# Designing a minibinder against the phosphatase KdsC

The surface this binder covers is a strand of the target and the helices and loops that flank it. The target is KdsC, the 3-deoxy-D-manno-octulosonate 8-phosphate phosphatase from Succinivibrionaceae, and the binder is a 65-residue miniprotein. All structures and changes in binding described here are computed, not measured.

Target sequence: MMEKIDTCYGPIDAAIFEKLKNIELIIFDVDGTLTDAGVYLDAKDGEYKKFNTKDGLGIMNLLKSGLKAAVITGRTSPLTVRRMKEVHIDYILQGQLDKGPALDKLCNDFNLTPDKIAVIGDDLNDLPLFQRVGFSACPKDAHSYIQKIASIVLHRDGGHGAGRELCDLLMMAHGLLNTDGGPK

Starting binder: MVEVEFDRLNVSLSAENRKKLKKKAKKIARKAGYDVDNMAAVFVIDFENGKLSVAFYDDDDDDDQ

Computed backbone of the complex, before any changes:
Amino acid sequence: MMEKIDTCYGPIDAAIFEKLKNIELIIFDVDGTLTDAGVYLDAKDGEYKKFNTKDGLGIMNLLKSGLKAAVITGRTSPLTVRRMKEVHIDYILQGQLDKGPALDKLCNDFNLTPDKIAVIGDDLNDLPLFQRVGFSACPKDAHSYIQKIASIVLHRDGGHGAGRELCDLLMMAHGLLNTDGGPK
Amino acid sequence: MVEVEFDRLNVSLSAENRKKLKKKAKKIARKAGYDVDNMAAVFVIDFENGKLSVAFYDDDDDDDQ
Repeated sequence: MMEKIDTCYGPIDAAIFEKLKNIELIIFDVDGTLTDAGVYLDAKDGEYKKFNTKDGLGIMNLLKSGLKAAVITGRTSPLTVRRMKEVHIDYILQGQLDKGPALDKLCNDFNLTPDKIAVIGDDLNDLPLFQRVGFSACPKDAHSYIQKIASIVLHRDGGHGAGRELCDLLMMAHGLLNTDGGPK
Repeated sequence: MVEVEFDRLNVSLSAENRKKLKKKAKKIARKAGYDVDNMAAVFVIDFENGKLSVAFYDDDDDDDQ
């Protein structure tokens, strides 16, 4: 019989929390994970990204607790750098068409093995990470194949709190947040 | 934002090397006339352009984001 833990996100298998207890760092994808995957352009050179403040607070709380976070993204964008500074993520690997070598560098830089790392991502370009990390998560609206292989399919959509949800679950697993979402 | 670029993509960014690189980047920024003492630093690795940079932003009060 599979034990479930009641959380503010619904019942979640206890085995998921056991895996999350081993995790020390979350890798965030950006487009489709911290955003809704929209590409917002104007008729000139304007480019915009829509981030979500719920994700921002989740990330900042995670970092204040001593857990780690980083970004690995395929695109190069000063908007990403600006937003990550605002939420206190200070390690960004961008322009990564193949995320496998990026994971190797991150593991070396942080002196971590992939089993200590979680990833949240939404599409097939995250597959090299999903195949290697200790825990994988995806937003509710992620690509169907990613949903099939992820350790968890989150309840929130990309750009609409999925990043926050993983941060909260990781903190709950570490005893840093009550499972009802309230502070300790 | 003030950004200091380095052509050392293959540099290990251990915790110790991040501290050293941040200090070096601050020296370069100060010599160029920028006040970066109270700015947070972000390490940006850009494989597309073969660059490693340290970007300085004001440490703002948007803790609720």

In the starting model, the binder's second strand pairs with the target's backbone at D90, I92 and Q94. Binder side chains reach toward target V81 and K85 on one side, and Y91, L93 and K105 on the other. Each round makes several swaps in the incumbent, the best binder so far, and is compared with it.

## The paired strand and its flanks

What does F43Y+I45P+Q65N do to the starting design? Predicted binding is sharply reduced, and no reliable complex emerges. Binder I45 normally lies against target Y91, L93 and K105 and makes backbone hydrogen bonds with I92 and Q94. Proline has no amide hydrogen to donate, so it is a likelier culprit than the mild swaps at strand position 43 and in the tail.

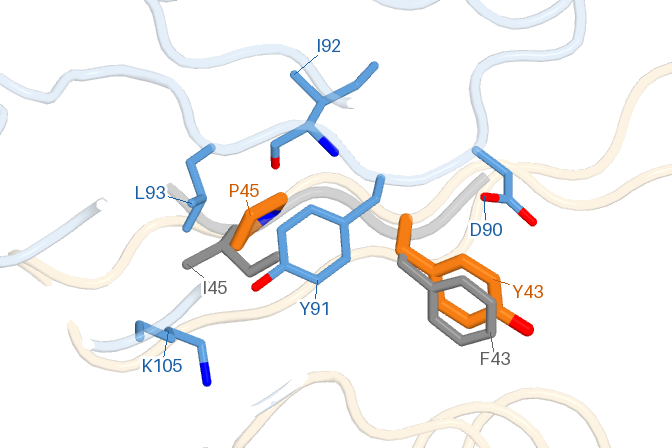
I45P and F43Y overlaid on the earlier pose near target D90, Y91, I92, L93 and K105, with old side chains gray, new ones orange and target residues blue. Throughout, dashed lines are the polar contacts of just the one model drawn; the description keeps to bonds found in a majority of the models.

How does A41V+D46P+Y57I fare? It underperforms badly in silico, and the model cannot place it with confidence. Binder A41 and D46 only graze the target, but Y57, on the third strand, covers target V81, R82 and K85. Losing that broad ring could matter, as could putting proline into the pairing strand.

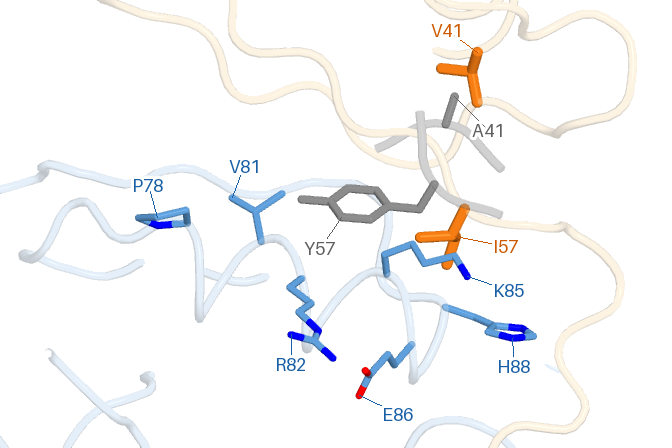
Y57I and A41V overlaid on the earlier pose near target V81, R82 and K85.

What follows from F47L+D64N+Q65N? Predicted binding is improved, and this becomes the incumbent. In the loop after the second strand, binder F47 rested on target Q96, P101 and K105. Leucine keeps the last two and adds L93 and A102, suggesting that a branched chain suits this largely nonpolar niche. The tail swaps make little contact but may contribute, and binder D58 loses its backbone hydrogen bond to target K85.

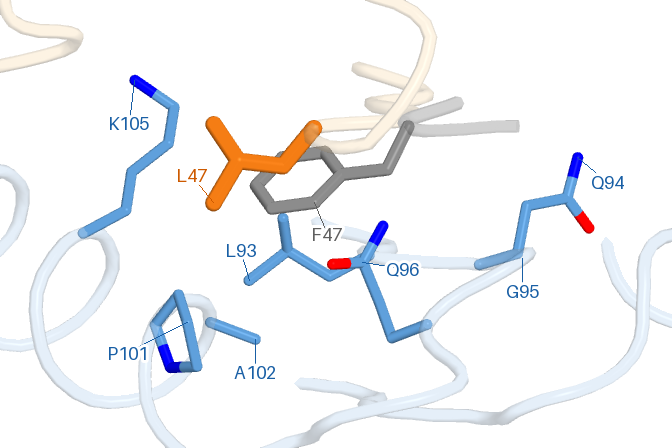
F47L beside target L93, Q96, P101, A102 and K105.

What about V42R+D46T+N65A? These swaps are expected to reduce affinity greatly, and they yield no dependable pose. Binder V42 sits against target K85, D90 and I92, whereas positions 46 and 65 make only glancing contact. Arginine might pair with the aspartate, but it plausibly crowds the site and repels the lysine.

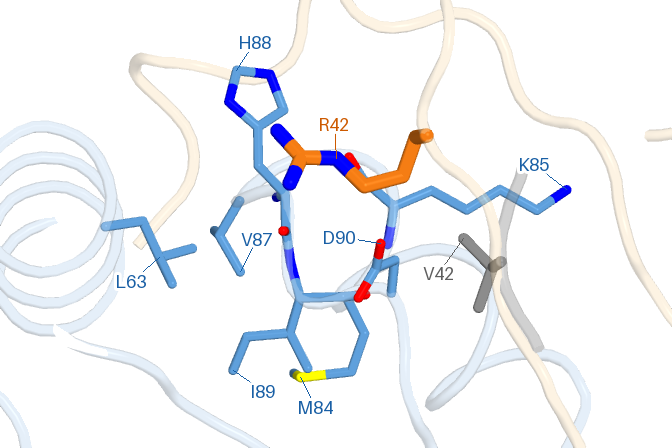
V42R overlaid on the earlier pose near target K85, I89 and D90.

Where does V44M+E48H leave the design? Far behind the incumbent in silico. Binder V44 touches target V81 and Q94, while methionine keeps only V81. Binder E48, in the loop, lies along target Q96 and L97 and hydrogen-bonds to the backbone of L97 and D98; histidine merely brushes Q96. Either loss could explain the drop, since valine favors strands and a carboxylate is a good partner for backbone amides.

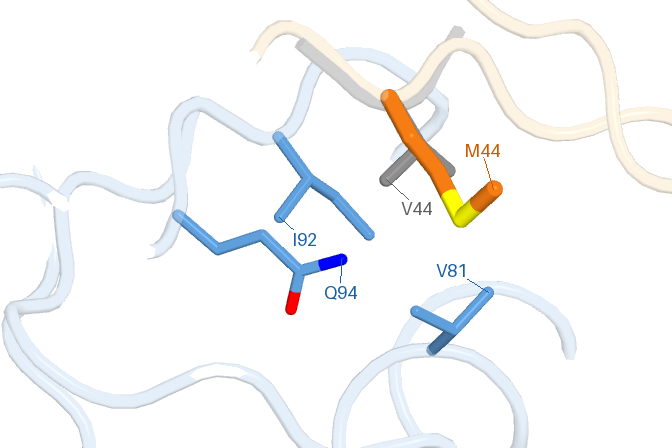
V44M beside target V81, I92 and Q94.

## Around the target's P101 and K105

How does L47S+A55W compare? Predicted binding is reduced. Serine gives up leucine's packing on target L93, P101, A102 and K105 for a hydrogen bond to Q96. On the third strand, tryptophan covers target P78 and V81, where alanine hardly reached V81, and binder D58 regains its bond to target K85. These gains apparently do not repay the lost nonpolar contact.

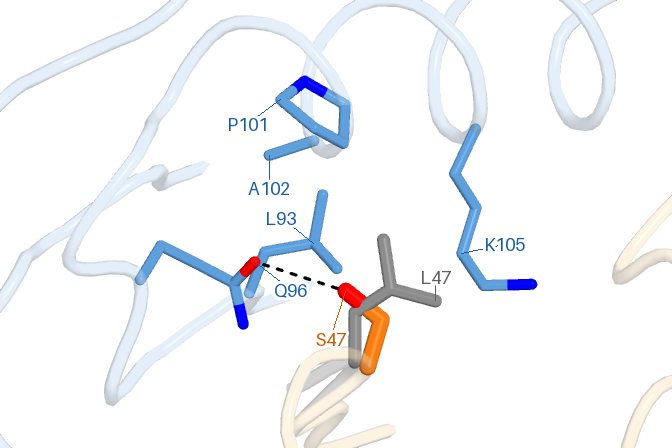
L47S beside target L93, Q96, P101, A102 and K105.

What is the effect of L13W+L47R? The pair underperforms by a wide margin in silico, with no trustworthy placement. Binder L13, in a loop, nestles against target Y91 and D109 and makes a backbone hydrogen bond to D109; tryptophan may be too large there. Arginine at 47 would bring positive charge into a nonpolar niche beside target K105.

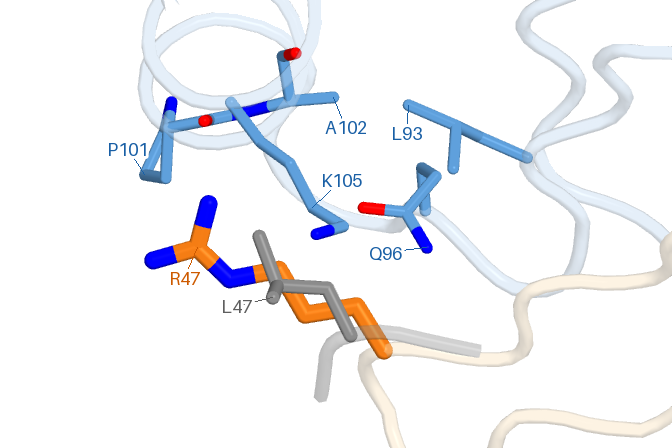
L47R beside target L93, P101, A102 and K105.

## Along the strand from the target's D90 to L97

How does the design respond to R8Y+F43Y? The swaps are expected to enhance affinity, and both are kept. Binder Y43 preserves the backbone hydrogen bonds to target D90 and I92 and now also packs against D90, where a more polar ring may be welcome. Loop position 8 has no lasting contact before or after, though its share cannot be separated out. The result also suggests that F43Y was not the trouble in the first round.

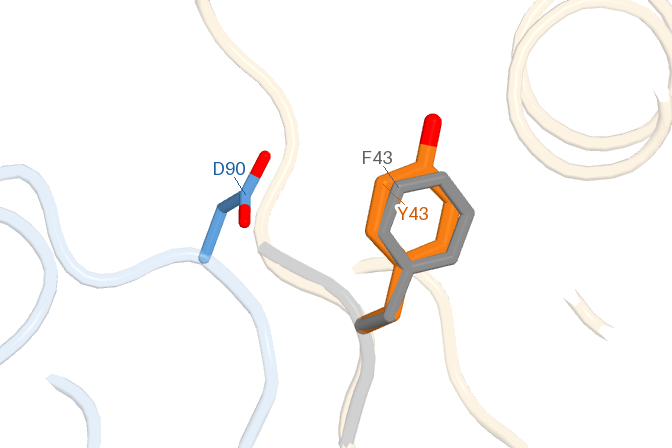
F43Y beside target D90.

What happens with M1Q+D46K+E48Q? Predicted binding is greatly reduced. Binder E48 lay against target L97 and hydrogen-bonded to its backbone, but glutamine only skims G95 and L97. Lysine at 46 stays as loosely engaged as aspartate, position 1 makes no steady contact, and new packing of binder Y8 on target K105 brings no rescue. As with histidine, a neutral residue at 48 loses the backbone bond, hinting that the charge matters.

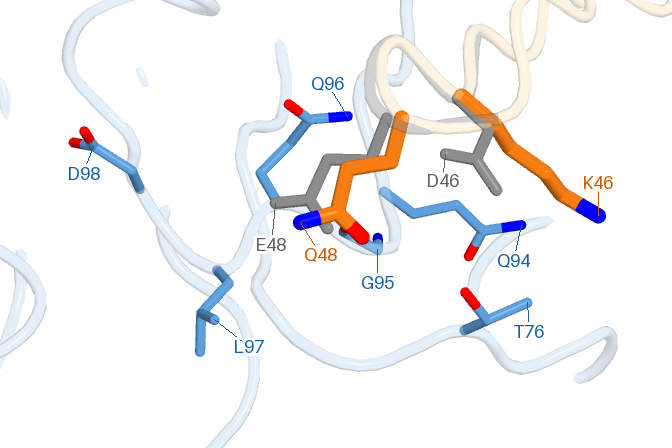
E48Q and D46K beside target T76, Q94, Q96, L97 and D98.

And S12A+A41P+G50K? This variant outperforms the incumbent in silico and replaces it. The contacts do not explain why. Binder position 12 still only grazes target N108 and D109, position 41 grazes D90, and position 50 has no steady partner. Binder L13 even loses its packing on target Y91, and L47 a contact it had picked up with Q96. Proline is tolerated at 41, which makes no backbone bond to the target.

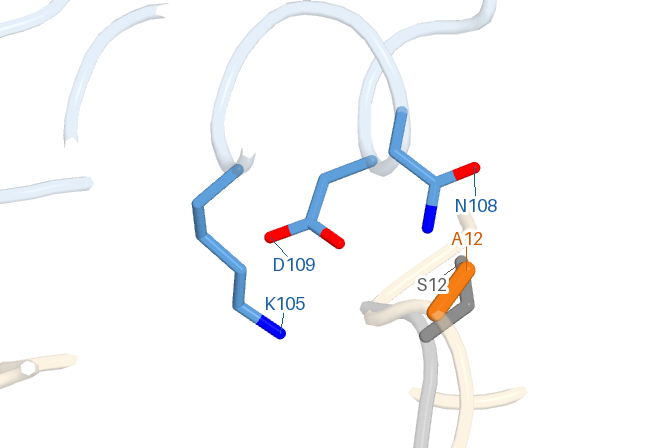
S12A beside target K105, N108 and D109.

What comes of P41R+V44F+D46Y? Affinity is expected to fall steeply, and the model finds no convincing complex. All three swaps add bulk to the pairing strand. Binder positions 41 and 46 had only light contact, but V44 fitted against target V81 and Q94, where a ring could force the strands apart. That reading agrees with the methionine variant, though neither isolates position 44.

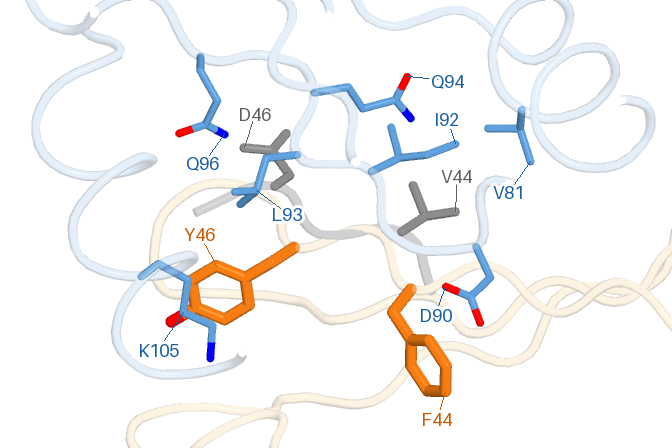
D46Y and V44F overlaid on the earlier pose near target V81, I92, Q94 and Q96.

How does K19D+D46E perform? Predicted binding is improved, making this the incumbent. Binder D46 only skirted target T76 and Q94 through Q96. Glutamate, one carbon longer, packs against T76 and Q94 and hydrogen-bonds to Q94, while binder L47 recovers its contact with target Q96. The added reach is a plausible cause, although K19D, in the helix and without steady target contact, could help indirectly.

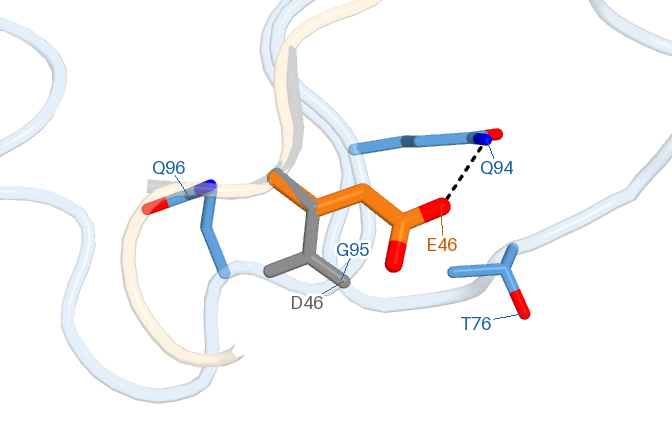
D46E beside target T76, Q94, G95 and Q96.

## Facing the target's Y91 to Q94

What does I45P+D60S bring? Predicted binding is reduced drastically, with no credible pose. Binder D60, in a loop, scarcely meets target K85, whereas I45 packs on Y91 and L93 and pairs with the backbone of I92 and Q94. Disrupted pairing is the more likely explanation.

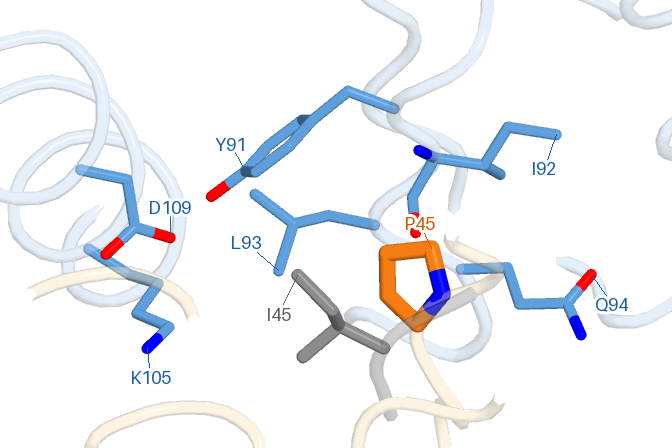
I45P overlaid on the earlier pose near target Y91, I92, L93 and Q94.

How about E16A+I45P? It falls far short of the incumbent in silico, and its placement is uncertain. Binder E16 is a helix residue with no steady target contact, so suspicion again rests on the proline opposite target I92 and Q94.

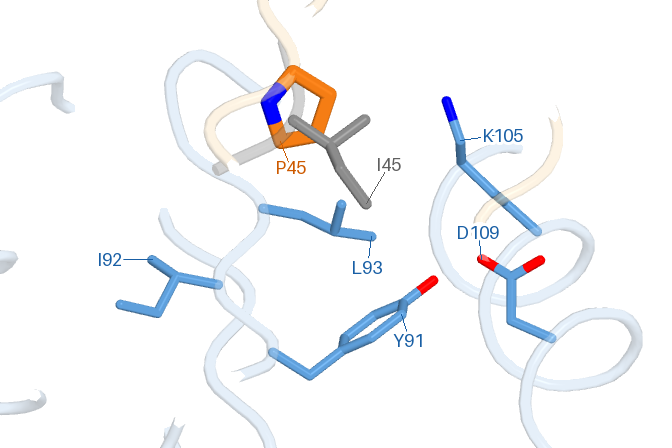
I45P beside target Y91, I92 and L93.

What results from I45P+A55F? A large reduction in affinity is expected, and no reliable pose appears. Phenylalanine might extend binder A55's faint contact with target V81, as tryptophan did, but nothing suggests that it offsets proline in the neighboring strand.

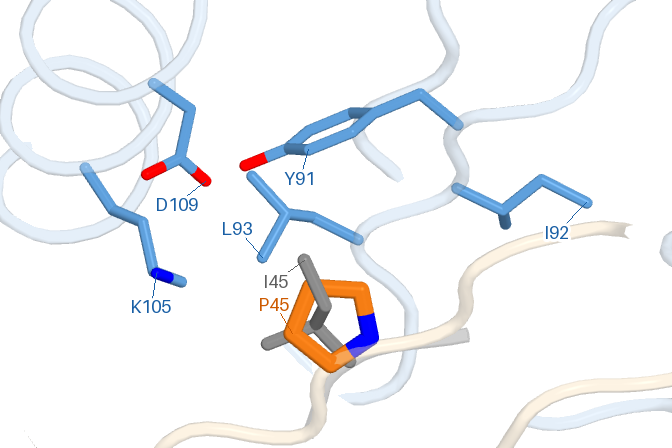
I45P beside target Y91, L93 and K105.

Where does I45P+F56L stand? It underperforms heavily in silico. Here a complex is modelled: binder P45 packs on target Y91, L93 and K105, but the backbone hydrogen bonds to I92 and Q94 are gone. Binder E46 loses its hold on target Q94, and E48 its bond to L97, although L13 regains target Y91. Position 56 has no steady contact either way. Side-chain packing, it seems, cannot replace strand pairing.

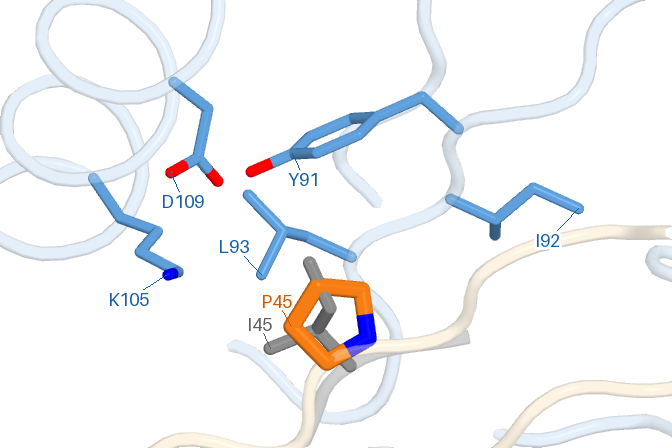
I45P beside target Y91, I92, L93, K105 and D109.

## What this target wants

The best design is the one formed by K19D+D46E, which also carries F47L+D64N+Q65N, R8Y+F43Y and S12A+A41P+G50K. Its predicted binding is greatly improved over the start, and its interface is modelled with confidence.

Final binder: MVEVEFDYLNVALSAENRDKLKKKAKKIARKAGYDVDNMAPVYVIELENKKLSVAFYDDDDDDNN

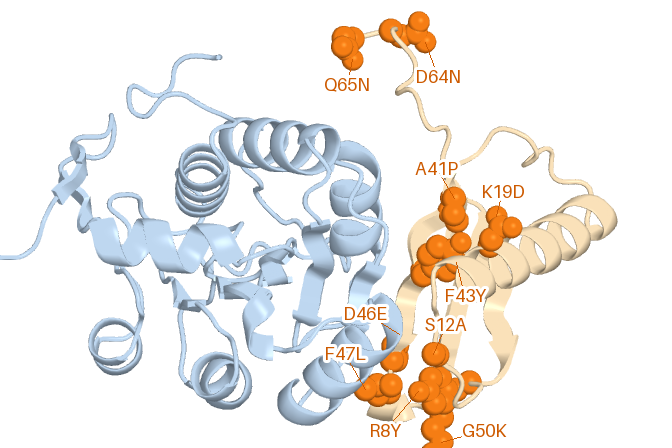
The final complex, with the target pale blue, the binder pale orange and side chains that differ from the start shown as orange spheres.

The predictions favor an unbroken binder strand whose positions 43 and 45 pair with the backbone of target D90, I92 and Q94. Along it, they favor compact valines at 42 and 44, tyrosine at 43 against target D90, and isoleucine at 45 over target Y91 and L93. Beyond these come a glutamate at 46 that reaches target Q94, a leucine at 47 in the niche of target L93, P101 and A102, and a glutamate at 48 for the backbone of target L97 and D98. On the flanks, binder V11 and L13 hold target K105 and D109, while binder Y57 and D58 engage the helix bearing target K85.

The predictions disfavor proline at binder position 45 most consistently. Because swaps came in groups, the other cautions are more tentative: avoid proline at 46, bulk at 42 or 44, polar or charged side chains at 47, and losing the carboxylate at 48.